# Editing an antibody Fv against a Campylobacter upsaliensis AMP-binding enzyme

The target was an AMP-binding enzyme from Campylobacter upsaliensis: ELGEIEAVLNSHEKIKNSACIFKDDKLIAFYESEEELDLKGFCKQKLPPYMIASSFVRVEKFTLNANGKIDRKILSERA

The starting Fv, numbered sequentially along each chain: VH: QVQLVQSGAEVRKPGASTKVSCKASGYTFTDYQMHWVRQAPGQGLEWMGIIIPDNGYITYAQKLQGRVTMTRDTSTSTVYMELSSLRSEDTAVYYCARQEDGENSFYPPFDYWGQGTLVTVSS VL: QSVLTQPSSVSGTPGQRVTISCSGSSSNIGLGGPNWYQQLPGTAPKLLIYGRSKRASGVPDRFSGSKSGTSASLAISGLQSEDEADYYCAAVDFSISELVFGGGTKLTVL

A model of the two together, with the target as the first chain:
Amino acid sequence: ELGEIEAVLNSHEKIKNSACIFKDDKLIAFYESEEELDLKGFCKQKLPPYMIASSFVRVEKFTLNANGKIDRKILSERA
Amino acid sequence: QVQLVQSGAEVRKPGASTKVSCKASGYTFTDYQMHWVRQAPGQGLEWMGIIIPDNGYITYAQKLQGRVTMTRDTSTSTVYMELSSLRSEDTAVYYCARQEDGENSFYPPFDYWGQGTLVTVSS
Amino acid sequence: QSVLTQPSSVSGTPGQRVTISCSGSSSNIGLGGPNWYQQLPGTAPKLLIYGRSKRASGVPDRFSGSKSGTSASLAISGLQSEDEADYYCAAVDFSISELVFGGGTKLTVL
């Protein structure tokens, strides 16, 4: 359901992958990158205001679940 | 003290265009996003799109893409909505609505509304 | 028709408690909101409830909102004749990146 936001993040040349979690009425964007990035301005140019994440959290590498997909349960616990 | 005052009612023929204005006062115009919502007679509310006055960013409802244009004039604190190629089903009251500023962006509440502008499309 | 489903009408007598439901999906109500608006006859909508349960400024505490899963409810206790109006729920639908409104509920006070 948050795939459009993740697609925009993934279009950033320094982002390898991304996953968004919606928790406690906040949208949190996790992004896999080798460096901290300032993504709010980037997203504001490409998404409606109501789809801009409240916070952006860098990970070095996402943990994957048994199906080889990003383990969103672990991300929700980190949030 | 916050007010959104819209232009007056209009009657148009099919195929024409209409342009509705919404003048804001009582707050810093560029700090708040503006939405347009319409309501056909006897029917519910339909979101049309959003404009950010500070930078002119716009997003339109997909249903209206290609027919709607939203603009703003920061010197007069006014937003405009223009709808072209009018059809009878575009007959509606058109409202501008201000999005409350803050951390409510994911369920944007519209805290102030204009009085509405009736646009009638008739042959 | 509407992405958010509301009953077309509800009724009550003065002093009663009534509820108005808003059914959505995991793409909208299940993520955030809803907001609730009151529209008195012949007037623009007015914000009542935002963020599922927060009352807008000046709204009496007899208006309350709640949400469970993909469904939300507006409750009006101590029903008064001036509560006769149309009520709309609204949310962002993240699958289409747009705001959506429910079809509206006409409340009649008998």
């Amino acid at each position: 359901e948050l795939g459009e936001i993740e697609a925009v993040l993934n279009s950033h040349e320094k982002i390898k992958n991304s996953a968004c979690i919606f928790k406690d009425d906040k949208l949190i964007a996790f992004y896999e990158s080798e460096e901290e990035l300032d993504l709010k301005g980037f997203c504001k140019q490409k998404l409606p205001p109501y789809m801009i994440a409240s916070s952006f959290v860098r990970v070095e590498k996402f943990t994957l679940n048994a199906n080889g997909k990003i383990d969103r349960k672990i991300l929700s616990e980190r949030a | 003290q916050v007010q959104l005052v819209q232009s007056g009612a209009e009657v148009r023929k099919p195929g024409a265009s209409t342009k509705v204005s919404c003048k804001a006062s009582g707050y810093t115009f560029t700090d708040y996003q503006m939405h347009w919502v319409r309501q056909a007679p006897g029917q519910g509310l339909e979101w049309m799109g959003i404009i950010i006055p500070d930078n002119g960013y716009i997003t339109y409802a997909q249903k209206l893409q290609g027919r709607v244009t939203m603009t703003r004039d920061t010197s007069t604190s006014t937003v405009y909505m223009e709808l072209s190629s009018l059809r009878s089903e575009d007959t509606a009251v058109y409202y501008c609505a201000r999005q409350e500023d803050g951390e409510n962006s994911f369920y944007p509440p519209f805290d102030y509304w204009g009085q509405g502008t009736l646009v009638t499309v008739s042959s | 028709q509407s992405v958010l489903t509301q009953p077309s009408s509800v009724s009550g007598t003065p002093g009663q408690r009534v509820t108005i439901s808003c059914s959505g999906s995991s793409s909208n109500i299940g993520l955030g909101g809803p907001n609730w608006y009151q529209q008195l006859p012949g007037t623009a909508p007015k914000l009542l409830i935002y963020g599922r349960s927060k009352r807008a400024s000046g709204v009496p505490d007899r208006f309350s909102g709640s949400k469970s899963g993909t469904s939300a409810s507006l409750a009006i206790s101590g029903l008064q004749s001036e509560d006769e109006a149309d009520y709309y729920c609204a949310a962002v639908d993240f699958s289409i990146s747009e705001l959506v409104f429910g079809g509206g509920t006409k409340l009649t006070v008998l």

Every structure and binding outcome here came from computation rather than experiment.

## Around target P49 and Y50

Round 1 made VH S105T in CDR-H3. With this edit, the binder was predicted to grip the target about as well as before. Serine had only grazed target Y50, and threonine's extra methyl group added just a glancing contact with P49. The starting design stayed in place.

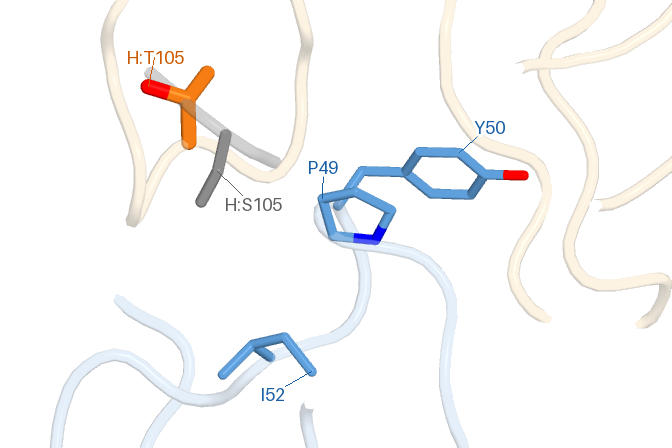
VH S105T near target P49, Y50 and I52, with the old side chain in gray, the new one in orange and target residues in blue. Each close-up shows one of several predicted models, with close polar atoms joined by dashes; the text goes by what most predictions agree on, which may be fewer bonds.

Round 2 combined VH Q33Y in CDR-H1 with VL F94Y in CDR-L3. Think of the pair as a predicted upgrade to binding. VH Y33 lay against target P49, as glutamine had, but offered the flat ring that proline often favors. VL Y94 kept contact with target L2, F22 and M51, lost I5, and gained a hydrogen bond to the Y50 backbone. VH T59 slipped off target P48. Either edit could have supplied the gain, and both were carried forward.

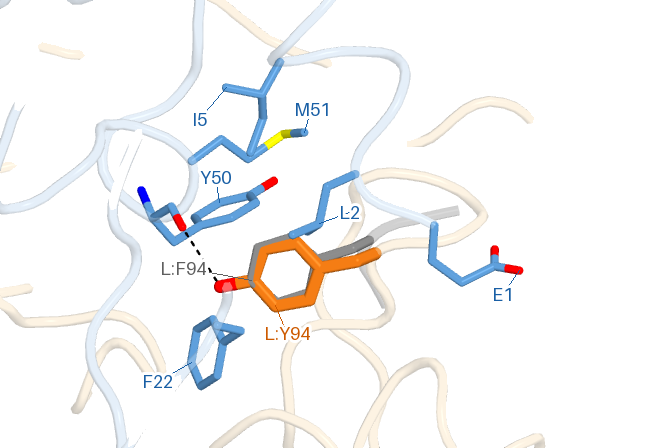
VL F94Y among target L2, I5, F22, Y50 and M51.

Round 3 paired VH Y33K with VH P108A in CDR-H3. Our model suggested that they severely hindered recognition compared with the best design so far. Y33 and P108 had rested on target P49 and Y50, respectively, and the variant could not be placed reliably. Either a charge beside P49 or the loss of a loop-stiffening proline might have been responsible. Neither edit was kept.

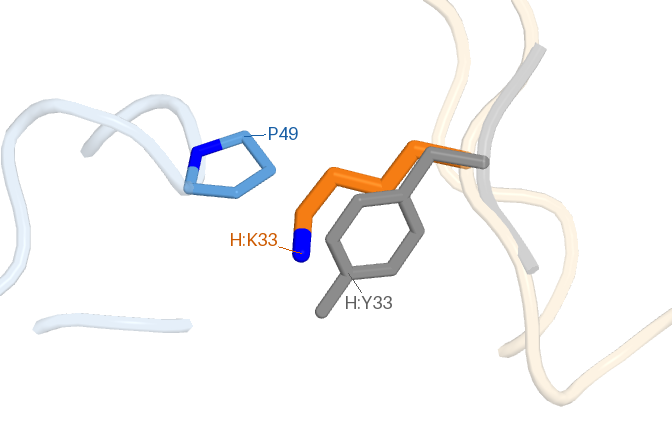
VH Y33K beside target P49, with the variant laid onto the earlier design's pose.

Round 4 made VH F106L/Y107W in CDR-H3. The predicted complex was about as tight as with the best design so far. F106 had touched target F22, L27, Y50, I52 and S54, whereas the smaller leucine touched K26, L27 and Y50. W107 leaned on target D25, as tyrosine had. This patch seemed to tolerate some hydrophobic reshaping without rewarding it, and the pair was dropped.

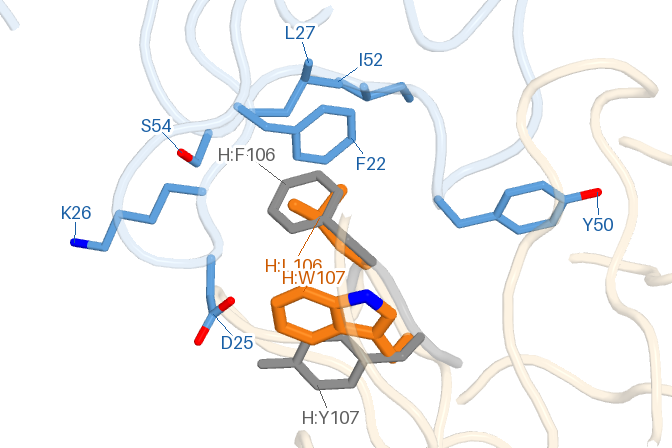
VH F106L/Y107W with target F22, D25, K26, L27, Y50, I52 and S54.

Round 5 tried VH Y33L. With leucine there, the modelled grip was about the same. Leucine covered target P49 as tyrosine had, suggesting that this contact did not require an aromatic ring. Y33 stayed.

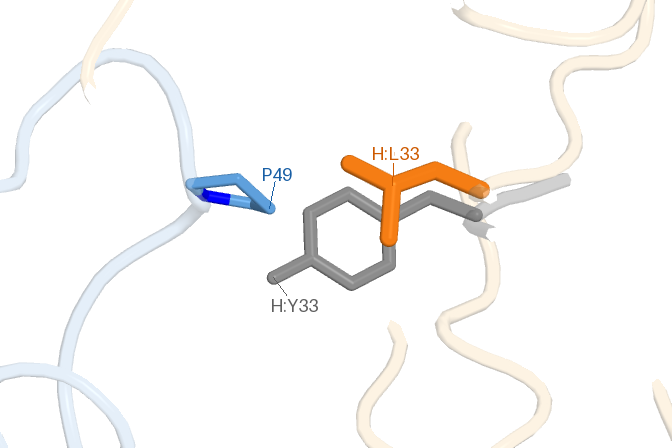
VH Y33L beside target P49.

## The light-chain loops and their heavy-chain neighbors

Round 6 made VL Y94K. Think of it as a large downgrade to predicted binding. Tyrosine had nestled against target L2, F22 and M51 while hydrogen-bonding to the Y50 backbone. With lysine, no dependable binding geometry emerged. A flexible, charged chain was probably a poor substitute for a ring on this oily surface, and the edit was discarded.

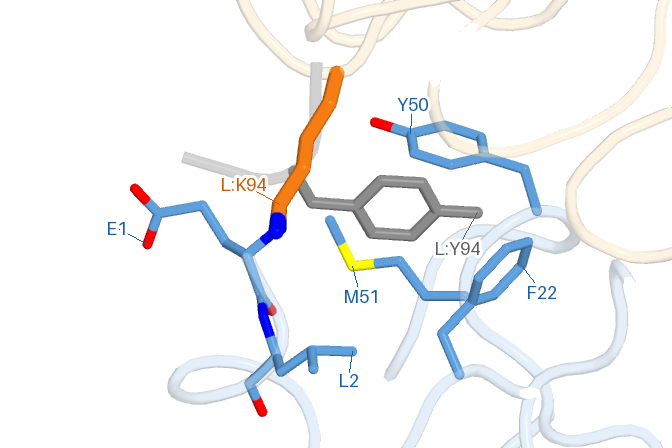
VL Y94K among target L2, F22, Y50 and M51.

Round 7 joined VL S27M in CDR-L1 with VL S95N in CDR-L3. Our model suggested that they left recognition essentially unchanged. Both serines had only brushed target E1. Methionine brushed E1 and L2, while asparagine made no lasting contact. Such marginal contacts apparently mattered little, and both serines were retained.

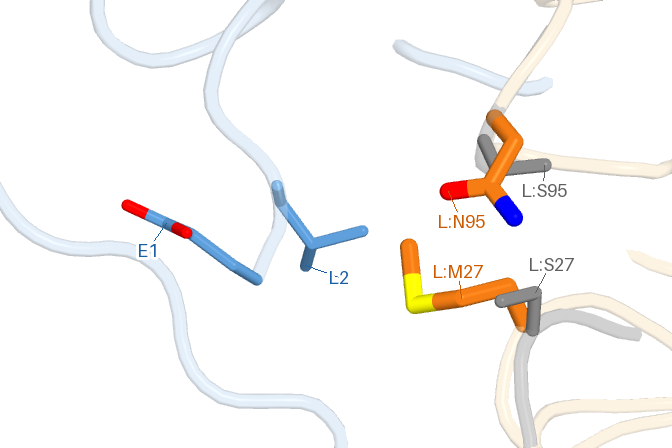
VL S27M/S95N near target E1 and L2.

Round 8 combined VH E103D in CDR-H3 with VL V92K in CDR-L3. The complex was predicted to be much looser than with the best design so far, and its arrangement was uncertain. VH E103 had merely skimmed target S54, whereas VL V92 had pressed against Y50. Putting a charge into that nonpolar contact was the likelier cause, although neither edit was tested alone. Both were dropped.

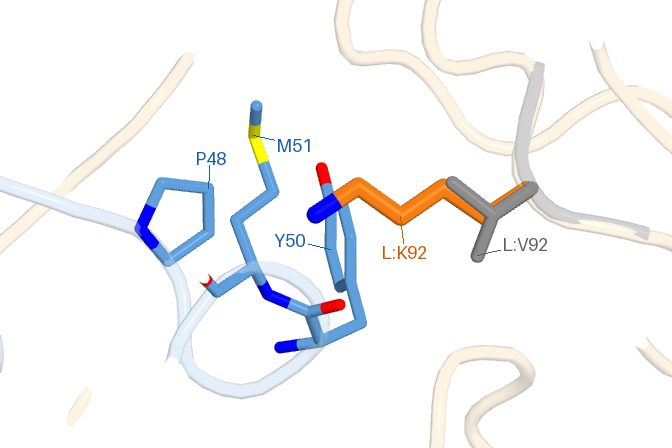
VL V92K near target P48, Y50 and M51, with the variant laid onto the earlier design's pose.

Round 9 tested VH Y33K by itself. With this edit, the binder was expected to grip far more weakly, and it again lacked a reliable placement. Lysine alone was thus enough to account for round 3, leaving the effect of P108A unknown. Glutamine, tyrosine and leucine had all sat against target P49, so the trouble was probably burying a positive charge there. Y33 was kept.

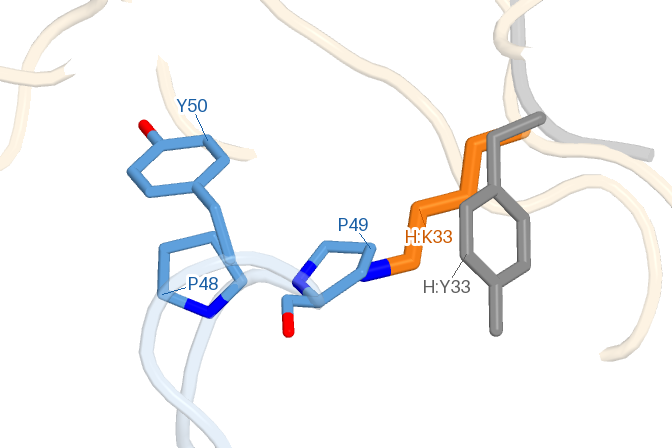
VH Y33K near target P48, P49 and Y50, with the variant laid onto the earlier design's pose.

## Around target F22 and L27

Round 10 made VH F106Q. Think of this edit as a major predicted upgrade to binding. Phenylalanine had only packed against this patch. Glutamine still lay against target F22 and L27, but also hydrogen-bonded to S54 and to the backbones of L27 and I52. Its amide, which both donates and accepts hydrogen bonds, apparently satisfied polar groups that phenylalanine and leucine side chains could not.

Nearby, target D25 gained a hydrogen bond from the VL G33 backbone and a salt bridge with framework residue VL K67. This variant became the best design so far.

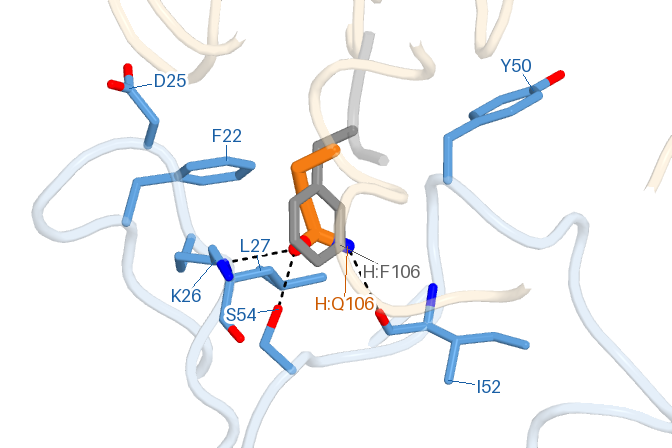
VH F106Q among target F22, D25, L27, Y50, I52 and S54.

Round 11 tried VL Y94R. Our model suggested that it strongly hindered recognition. Arginine preserved the hydrogen bond to the target Y50 backbone and the contact with F22, but gave up L2, I5 and M51. VH Q106 also lost its hold on target F22 and S54, and VL G33 its bond to D25. The hydrogen bond at position 94 was evidently not enough without the ring's packing, so tyrosine stayed.

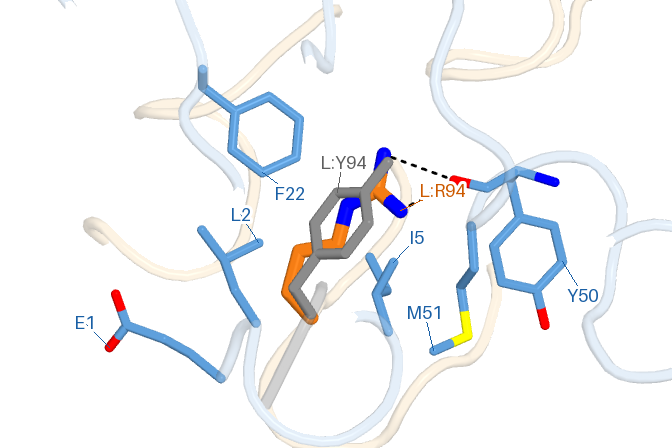
VL Y94R among target L2, I5, F22, Y50 and M51.

Round 12 made VH Q106Y/Y107R. The predicted complex was far looser than with the best design so far. Y106 touched only target K26, forfeiting glutamine's hydrogen bonds and its packing on F22 and L27. R107 formed no stable contact, although the tyrosine it replaced had lain against the acidic target D25. The VL G33 bond to D25 also disappeared. Losing the glutamine network plausibly explained much of this, but the edits were not separated, and neither was kept.

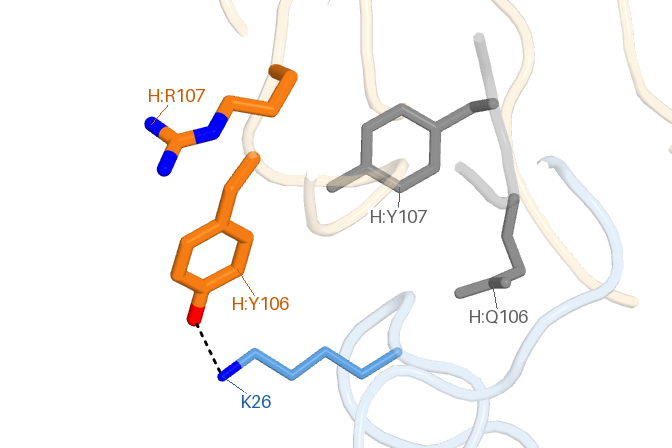
VH Q106Y/Y107R near target K26, with the old binder laid onto the new pose.

## The rim of the interface

Round 13 made VL L31K in CDR-L1. With it, the binder was predicted to grip the target better. Leucine had touched only target F22. Lysine laid its hydrocarbon stem against L2 and F22, while its charged tip formed a salt bridge with E1. That match to an oily patch with an acidic edge seemed to outweigh the loss of the VL G33 bond to target D25. The edit was carried forward.

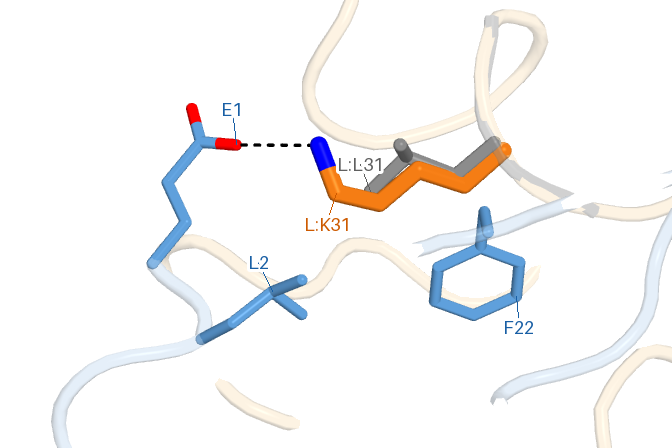
VL L31K beside target E1, L2 and F22.

Round 14 returned to VH S105T in the new background. Think of it as neutral for predicted binding. Serine and threonine both just grazed target P49 and Y50. VH T59 regained contact with target P48, without evident benefit, and S105 remained.

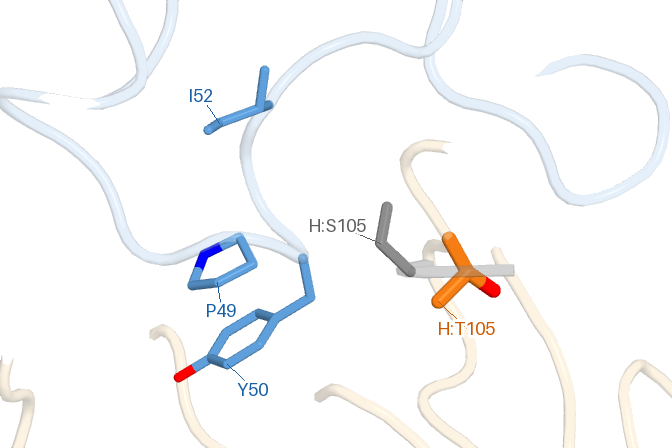
VH S105T near target P49, Y50 and I52.

Round 15 made VL Y94G. Our model suggested that it badly impaired recognition, leaving no trustworthy bound structure. Glycine removed the side chain that had covered target L2, F22 and M51, and may also have loosened the loop. Since no charge was introduced, this pointed to a need for the ring itself. Y94 was retained.

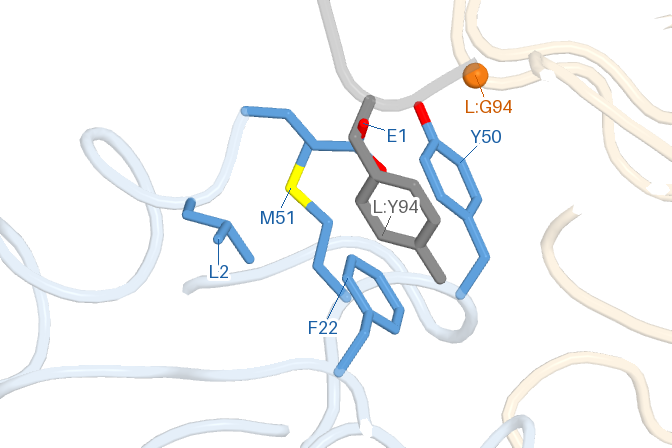
VL Y94G among target L2, F22, Y50 and M51.

Round 16 tried VL K54Y in CDR-L2. The modelled complex was no different in tightness from that of the best design so far. Neither residue made persistent contact with the target, so the change in chemistry had little to act on. It was not adopted.

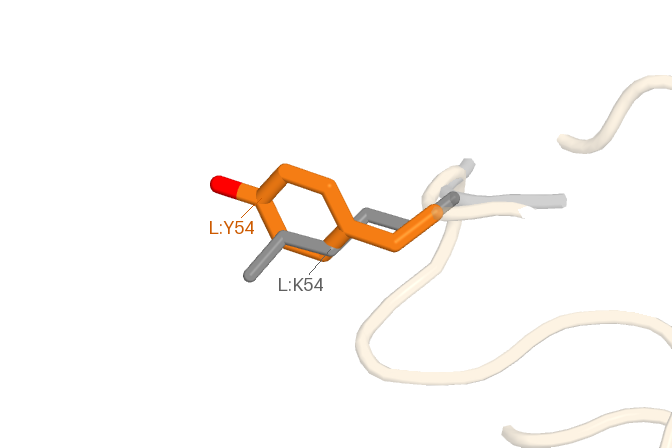
VL K54Y, with no target residue close enough to be drawn.

## The interface as a whole

The best design overall came from round 13 and carried VH Q33Y/F106Q and VL L31K/F94Y. It was predicted to bind far better than the starting design, with a confidently modelled interface.

Its sequence was: VH: QVQLVQSGAEVRKPGASTKVSCKASGYTFTDYYMHWVRQAPGQGLEWMGIIIPDNGYITYAQKLQGRVTMTRDTSTSTVYMELSSLRSEDTAVYYCARQEDGENSQYPPFDYWGQGTLVTVSS VL: QSVLTQPSSVSGTPGQRVTISCSGSSSNIGKGGPNWYQQLPGTAPKLLIYGRSKRASGVPDRFSGSKSGTSASLAISGLQSEDEADYYCAAVDYSISELVFGGGTKLTVL

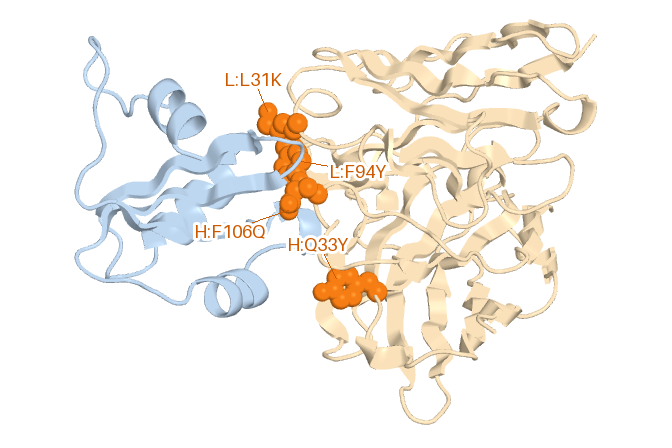
The whole final complex, with the target in pale blue, the binder in pale orange and side chains that differ from the start as orange spheres.

The predictions favored uncharged cover over target P49 and Y50. P49 was met by VH I50, I52 and position 33, where tyrosine and leucine served equally well. Y50 was met by VH W47 and VL V92 and L99. Target L2, F22 and M51 called for an aromatic ring at VL 94, with tyrosine also bonding to the Y50 backbone.

At VH 106, the predictions favored glutamine, whose amide could reach target S54 and the backbones of L27, Y50 and I52. Around the edge, they favored polar partners for the target's acids: VL K31 and S27 for E1, VL S97 for E4, and VL R52 and K67 for D25. Of these pairings, only the one made by K31 was tested on its own.

The modelled outcomes argued against lysine at VH 33, against lysine, arginine or glycine at VL 94 and, less certainly, against lysine at VL 92. Positive charge was favored where it reached an acid at the rim and disfavored on the nonpolar center, while edits confined to barely contacting positions offered little.